Substitutions in a minibinder against a plasmid pRiA4b Orf3-like domain

The target is a plasmid pRiA4b Orf3-like domain-containing protein from the Terrabacteria group: MPIRSRVPSYGKCFLCGGTFAKNVIGRHLKKCAPAHDPGKGKPVRLFHLAVEGRHAPDYWMHLEMPASATLAHLDDFLRAVWLECCGHLSVFIIGGVAYELDTGMVDAMWKHIFGSPYSTRSMDIKLQQVLSVGETFTYEYDFGTTTELKLKVAGERQGARPAKGVRVLARNYAPVIPCVRCGRPAHWVHVWGDYETYCGAHAQEEEDWEEGFLPLVNSPRVGMCAYTGPDAEELRFEETAPEKA

The starting binder is a helical protein of 94 residues: GGEERERRERYLDNLFQAVMRHILWYVRPRTPGKPDEEVKEAFEEATELAKEGLQLLVDSGLGLLSEEEFEEMMEKIRYFVNVKYRMMVRYRRQ

Binder helix 1 lies across the site. It meets the target's H88, L89 and D142–T146 loop, a greasy helical patch formed by M109, W110, I113 and F114, and the acidic E100 and E140. Helix 2 helps cover the greasy patch, while helix 3 reaches the loop and target H55.

All structures and binding effects here are computed, and none has been measured in the laboratory. Each trial makes its substitutions in the parent sequence, the best design up to that point.

Trial 1. The R21->F, Y91->T mutant should bind the target far more avidly than the starting design. In helix 1, R21 forms a salt bridge with target E100 and leans on F143. The phenylalanine gives up that bridge but nestles among target M105, V106, Y118, T120 and F143, and binder A18 and H22 now engage M105 too. In helix 3, T91 loses the tyrosine's contact with target H55. Filling a largely nonpolar pocket probably outweighs these losses, and both substitutions are carried forward.

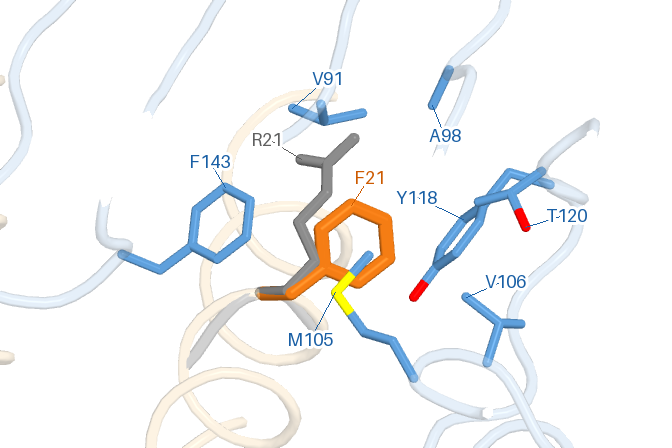
R21->F beside target M105, V106, Y118, T120 and F143, with the old side chain gray, the new one orange and target residues blue. Only one of the repeated predictions is pictured each time, with dashes for its possible hydrogen bonds; the text follows the consensus of the predictions, so the two can differ.

Trial 2. For D13->E with F21->R, the predicted call is worse. Arginine pairs with target E100 and D107 and still touches F143, but leaves the rest of the pocket. E13, also in helix 1, keeps the hydrogen bond to target H88 while bringing its negative charge close to D142. Lost packing and charge repulsion may both contribute, and the parent sequence stays.

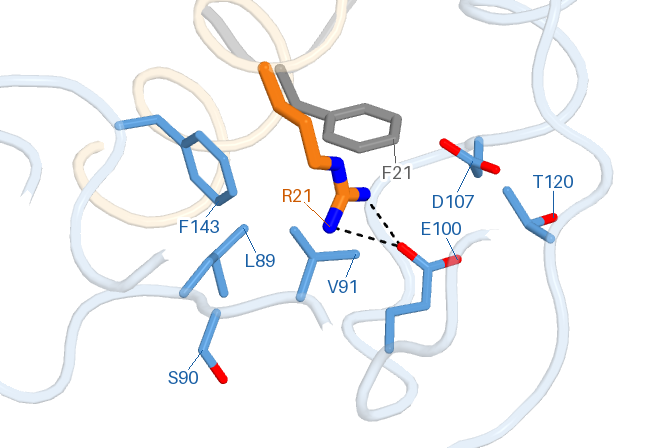
F21->R near target E100, D107 and F143.

Trial 3. As a result of V19->I and A50->I, much of the predicted affinity is lost. I19 rests on target W110 as the valine does, and I50 in helix 2 presses on W110 and F114, which alanine only grazes. Meanwhile binder D13, F16 and A18 lose their contacts with target H88, G144 and M105, respectively. The extra bulk may be pushing helix 1 out of place.

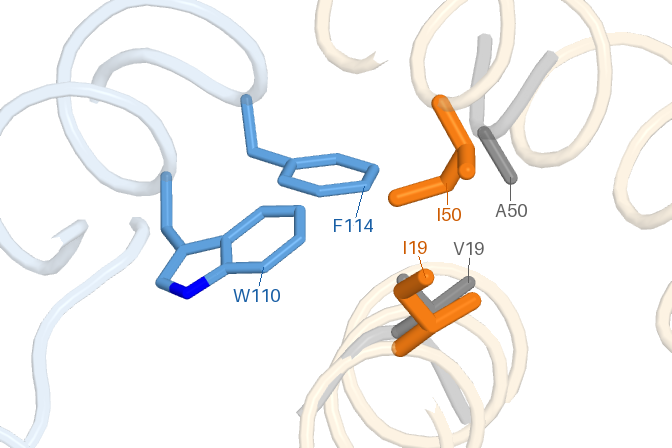
V19->I and A50->I with target W110 and F114.

Trial 4. Introduced into the parent sequence, D13->Q and A18->W produce a large loss in computed binding. Q13 preserves the hydrogen bond to target H88. The tryptophan extends the small alanine's contact with target M105 to L89 and E100, but binder F21 comes away from M105, V106 and T120. The indole plausibly crowds its neighbor out of the pocket.

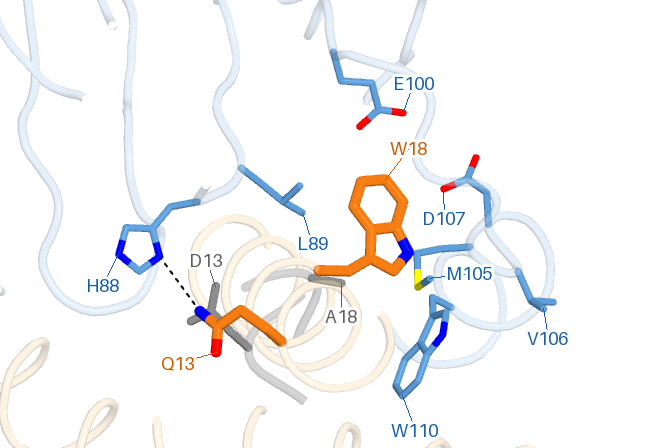
D13->Q and A18->W with target H88, L89, E100 and M105.

Trial 5. Set against the parent sequence, the H22->T, R28->K variant is predicted to be inferior. H22, in helix 1, hydrogen-bonds to target Y118 and the M105 backbone, and packs against V106, W110, F114 and Y118. The shorter threonine retains only the Y118 bond and the F114 contact. Lysine keeps the charge of R28 but not its salt bridge to target E140, perhaps because a carboxylate is better held by the forked guanidinium group.

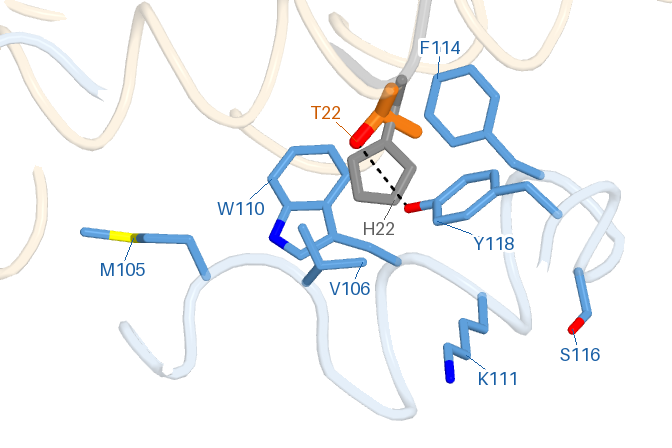
H22->T among target M105, V106, W110, F114 and Y118.

Trial 6. The R28->K, L49->I mutant should bind less avidly than the parent sequence. Again lysine fails to hold target E140. In helix 2, isoleucine covers target I113 and F114 just as leucine does, although binder F21 slips away from M105 and V106. The missing salt bridge is the common thread with trial 5, but neither trial tests it alone.

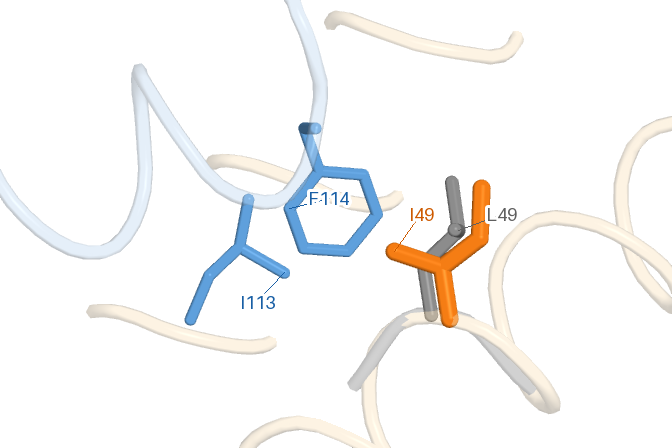
L49->I against target I113 and F114.

Trial 7. F21->Y with L24->N is computed to be worse. The new hydroxyl finds target E100, and the ring lies on V91, M105 and F143, but contact with V106, Y118 and T120 goes. One helical turn along, L24 packs against target F143, which the polar asparagine scarcely reaches. The added hydrogen bond apparently does not pay for the lost nonpolar contact.

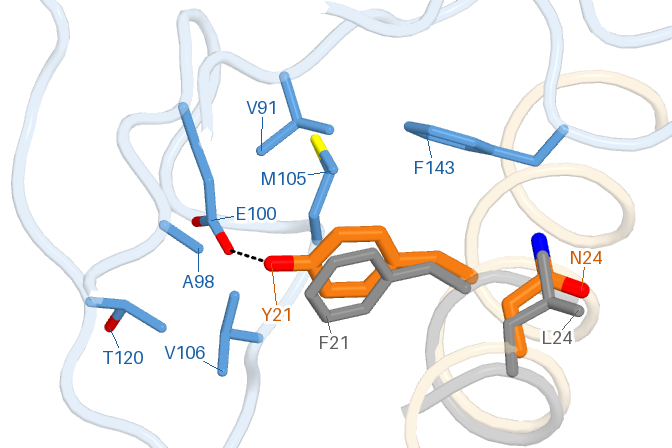
F21->Y and L24->N near target V91, E100, M105 and F143.

Trial 8. With Q17->L and K84->Q, predicted affinity falls sharply, and the model cannot place the binder reliably. In the parent sequence, Q17 of helix 1 hydrogen-bonds to target H88, D142 and the F143 backbone while tucking against L89. Leucine has no polar group to make those bonds. K84, in helix 3, bonds to target T146 and the G144 backbone. Both substitutions thus alter the grip on one loop, and this trial cannot separate them.

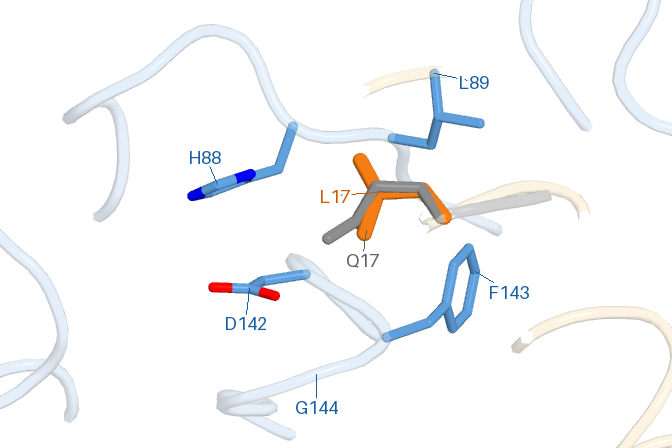
Q17->L, laid onto the parent's pose, with target H88, L89, D142 and F143.

Trial 9. Introducing I23->K and L49->A produces a large predicted loss in binding. I23 of helix 1 and L49 both cover target F114. The lysine still lies along that residue and bonds to its backbone, but brings a charge to a greasy surface. Alanine lets go of target I113 and only brushes F114. Poorer burial of this patch is the likely cost.

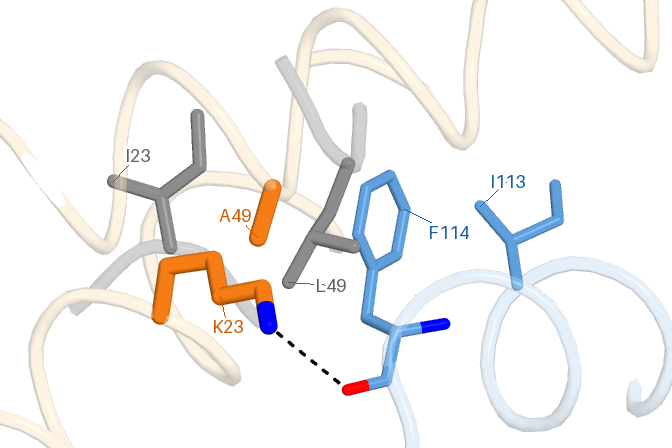
I23->K and L49->A with target I113 and F114.

Trial 10. The Q17->V, L24->W variant proves far inferior to the parent sequence in the calculation, with no trustworthy binding mode. Valine is short and cannot replace the glutamine's hydrogen bonds to target H88, D142 and F143. Tryptophan may also be too large for the leucine's place against F143, but without a dependable structure that remains conjecture.

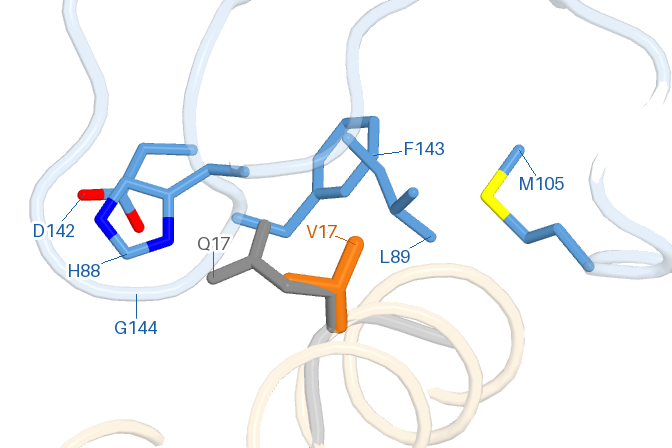
Q17->V, overlaid on the parent's pose, near target H88, L89, D142 and F143.

Trial 11. The F21->L, A50->M mutant should bind far less avidly than the parent sequence. Of the phenylalanine's partners, leucine keeps only target F143, and binder A18 and H22 lose their hold on M105. Methionine turns the alanine's glancing contact with target F114 into real packing, without rescuing the design. Hydrophobicity alone seems insufficient at position 21, where a broad ring spans the pocket better.

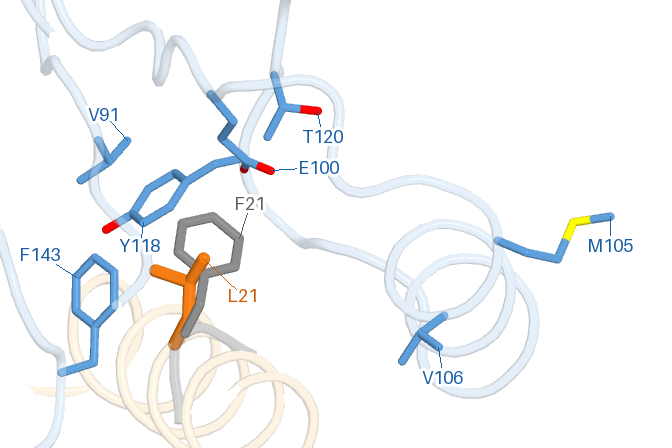
F21->L amid target M105, V106, Y118, T120 and F143.

Trial 12. For Q17->A with A46->S, the predicted call is far worse, and the binder's placement is uncertain. A46, in helix 2, only skims target F114, so serine there looks a modest change. Alanine at 17 removes the whole amide that bridges target H88 and the D142–F143 segment. This is the likelier cause, given trials 8 and 10.

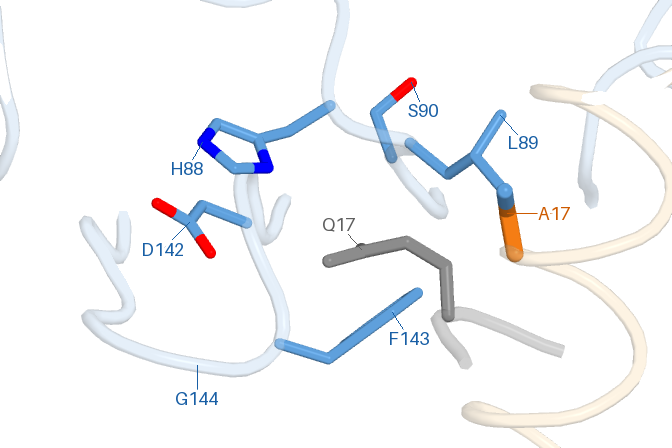
Q17->A, superposed on the parent's pose, with target H88, L89, D142 and F143.

Trial 13. As a result of A50->N and L57->G, affinity is expected to drop. Asparagine, like alanine, makes only marginal contact with target W110 and F114. Glycine removes the side chain that covers target M109 and may also loosen helix 2. Binder F21 again leaves M105 and V106, a distant shift that the local contacts do not explain.

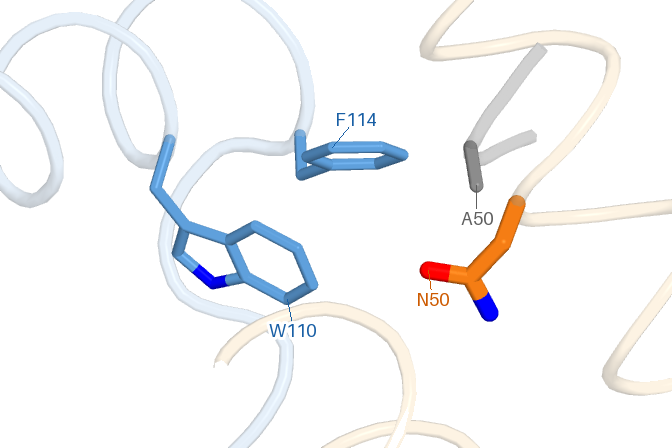
A50->N beside target W110 and F114.

Trial 14. Introduced into the parent sequence, Q17->E and W25->Y produce a loss in modelled binding. Glutamate has the shape of glutamine and keeps the bonds to target H88 and the F143 backbone, adding one to the L89 backbone. However, it now faces D142 with a like charge instead of a hydrogen bond. Y25, in helix 1, packs on target I93 and Y118 as the tryptophan does, so repulsion at 17 is the more obvious suspect.

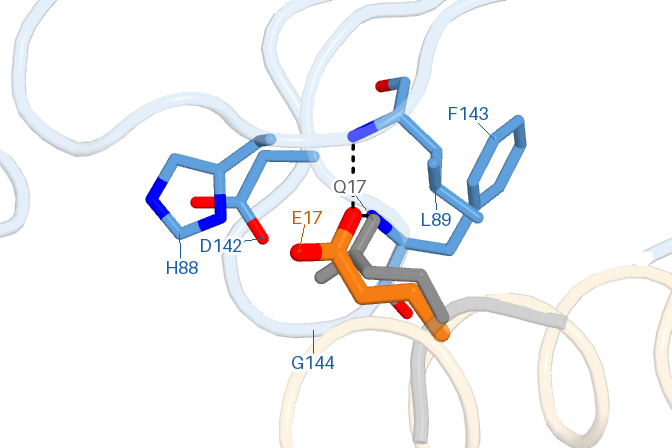
Q17->E with target H88, L89, D142 and F143.

Trial 15. Compared with the parent sequence, the K84->Q, T91->Y variant is predicted to be superior. Glutamine keeps the lysine's bonds to target T146 and the G144 backbone and adds the F143 backbone; an amide can both donate and accept, which suits an exposed loop. Tyrosine restores the starting contact with target H55, which threonine lacks. Binder F80 also regains T145, though D13 releases H88. Either substitution could be responsible, and both are carried forward. Since Q84 is accommodated here, the loss in trial 8 more probably stems from Q17->L.

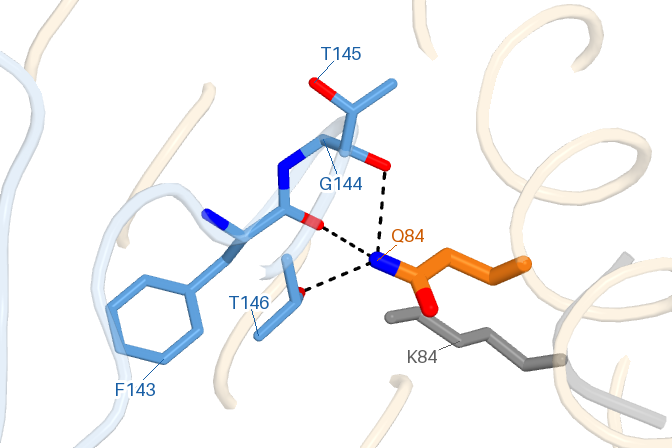
K84->Q along target F143, G144, T145 and T146.

Trial 16. The R28->F, G53->Q mutant should bind less avidly than the new parent sequence. Phenylalanine cannot form the arginine's salt bridge and hardly meets target E140. In helix 2, glutamine reaches target I113 and F114 from a position where glycine makes only faint contact, but binder L49 loses I113 and I23 loses F114. The new side chain seems to displace existing packing rather than add to it.

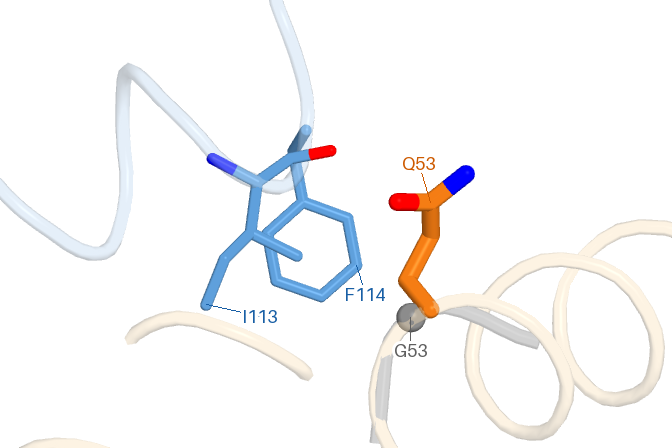
G53->Q beside target I113 and F114, with the old binder laid onto the new pose.

Trial 17. Q17->Y with L54->W is computed to be far worse, and yields no convincing complex. Tyrosine is probably too bulky and rigid to reproduce the glutamine's bonds among target H88, L89, D142 and F143. Tryptophan may likewise overfill the space where L54 of helix 2 meets target W110.

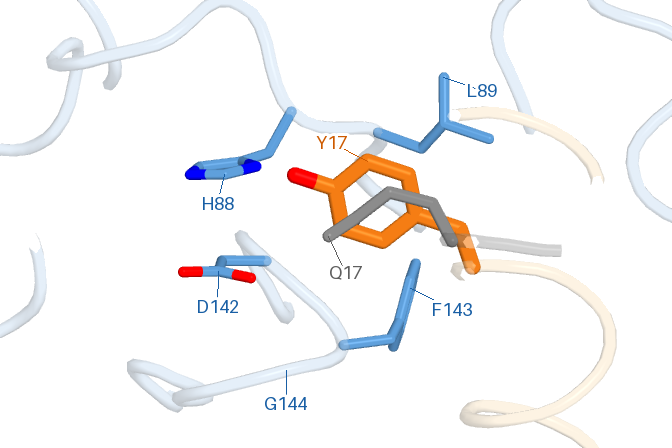
Q17->Y, placed on the parent's pose, near target H88, L89, D142 and F143.

The best design overall is that of trial 15, which has a confidently modelled interface and is predicted to bind far better than the start. With Y91 restored, it differs from the start only by R21->F and K84->Q.

Its sequence is: GGEERERRERYLDNLFQAVMFHILWYVRPRTPGKPDEEVKEAFEEATELAKEGLQLLVDSGLGLLSEEEFEEMMEKIRYFVNVQYRMMVRYRRQ

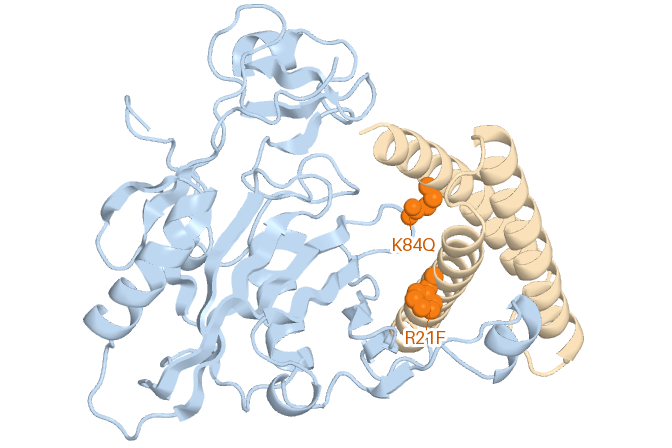
The whole final complex, with the target pale blue, the binder pale orange and the side chains that differ from the start as orange spheres.

Because substitutions come in pairs, the preferences at single positions are inferences. The predictions favor a neutral amide at binder position 17, bonded to target H88, D142 and the neighboring backbone. Every variant lacking that glutamine does worse, and only the similarly shaped glutamate retains a credible pose. At position 21 they favor phenylalanine, against target M105, V106, Y118 and F143, over arginine, tyrosine or leucine, with a small A18 and the ring of H22 alongside.

Around this core, the favored binder covers target M109, W110, I113 and F114 with the aliphatic V19, I23, L49, L54 and L57, and sets L24 against F143. It pairs R28 with target E140, and from helix 3 offers Q84 to the F143–T146 loop and Y91 to H55. The predictions argue against extra bulk at binder positions 18, 50 and 53, stripping or charging the hydrophobic cover, and placing negative charge near target D142.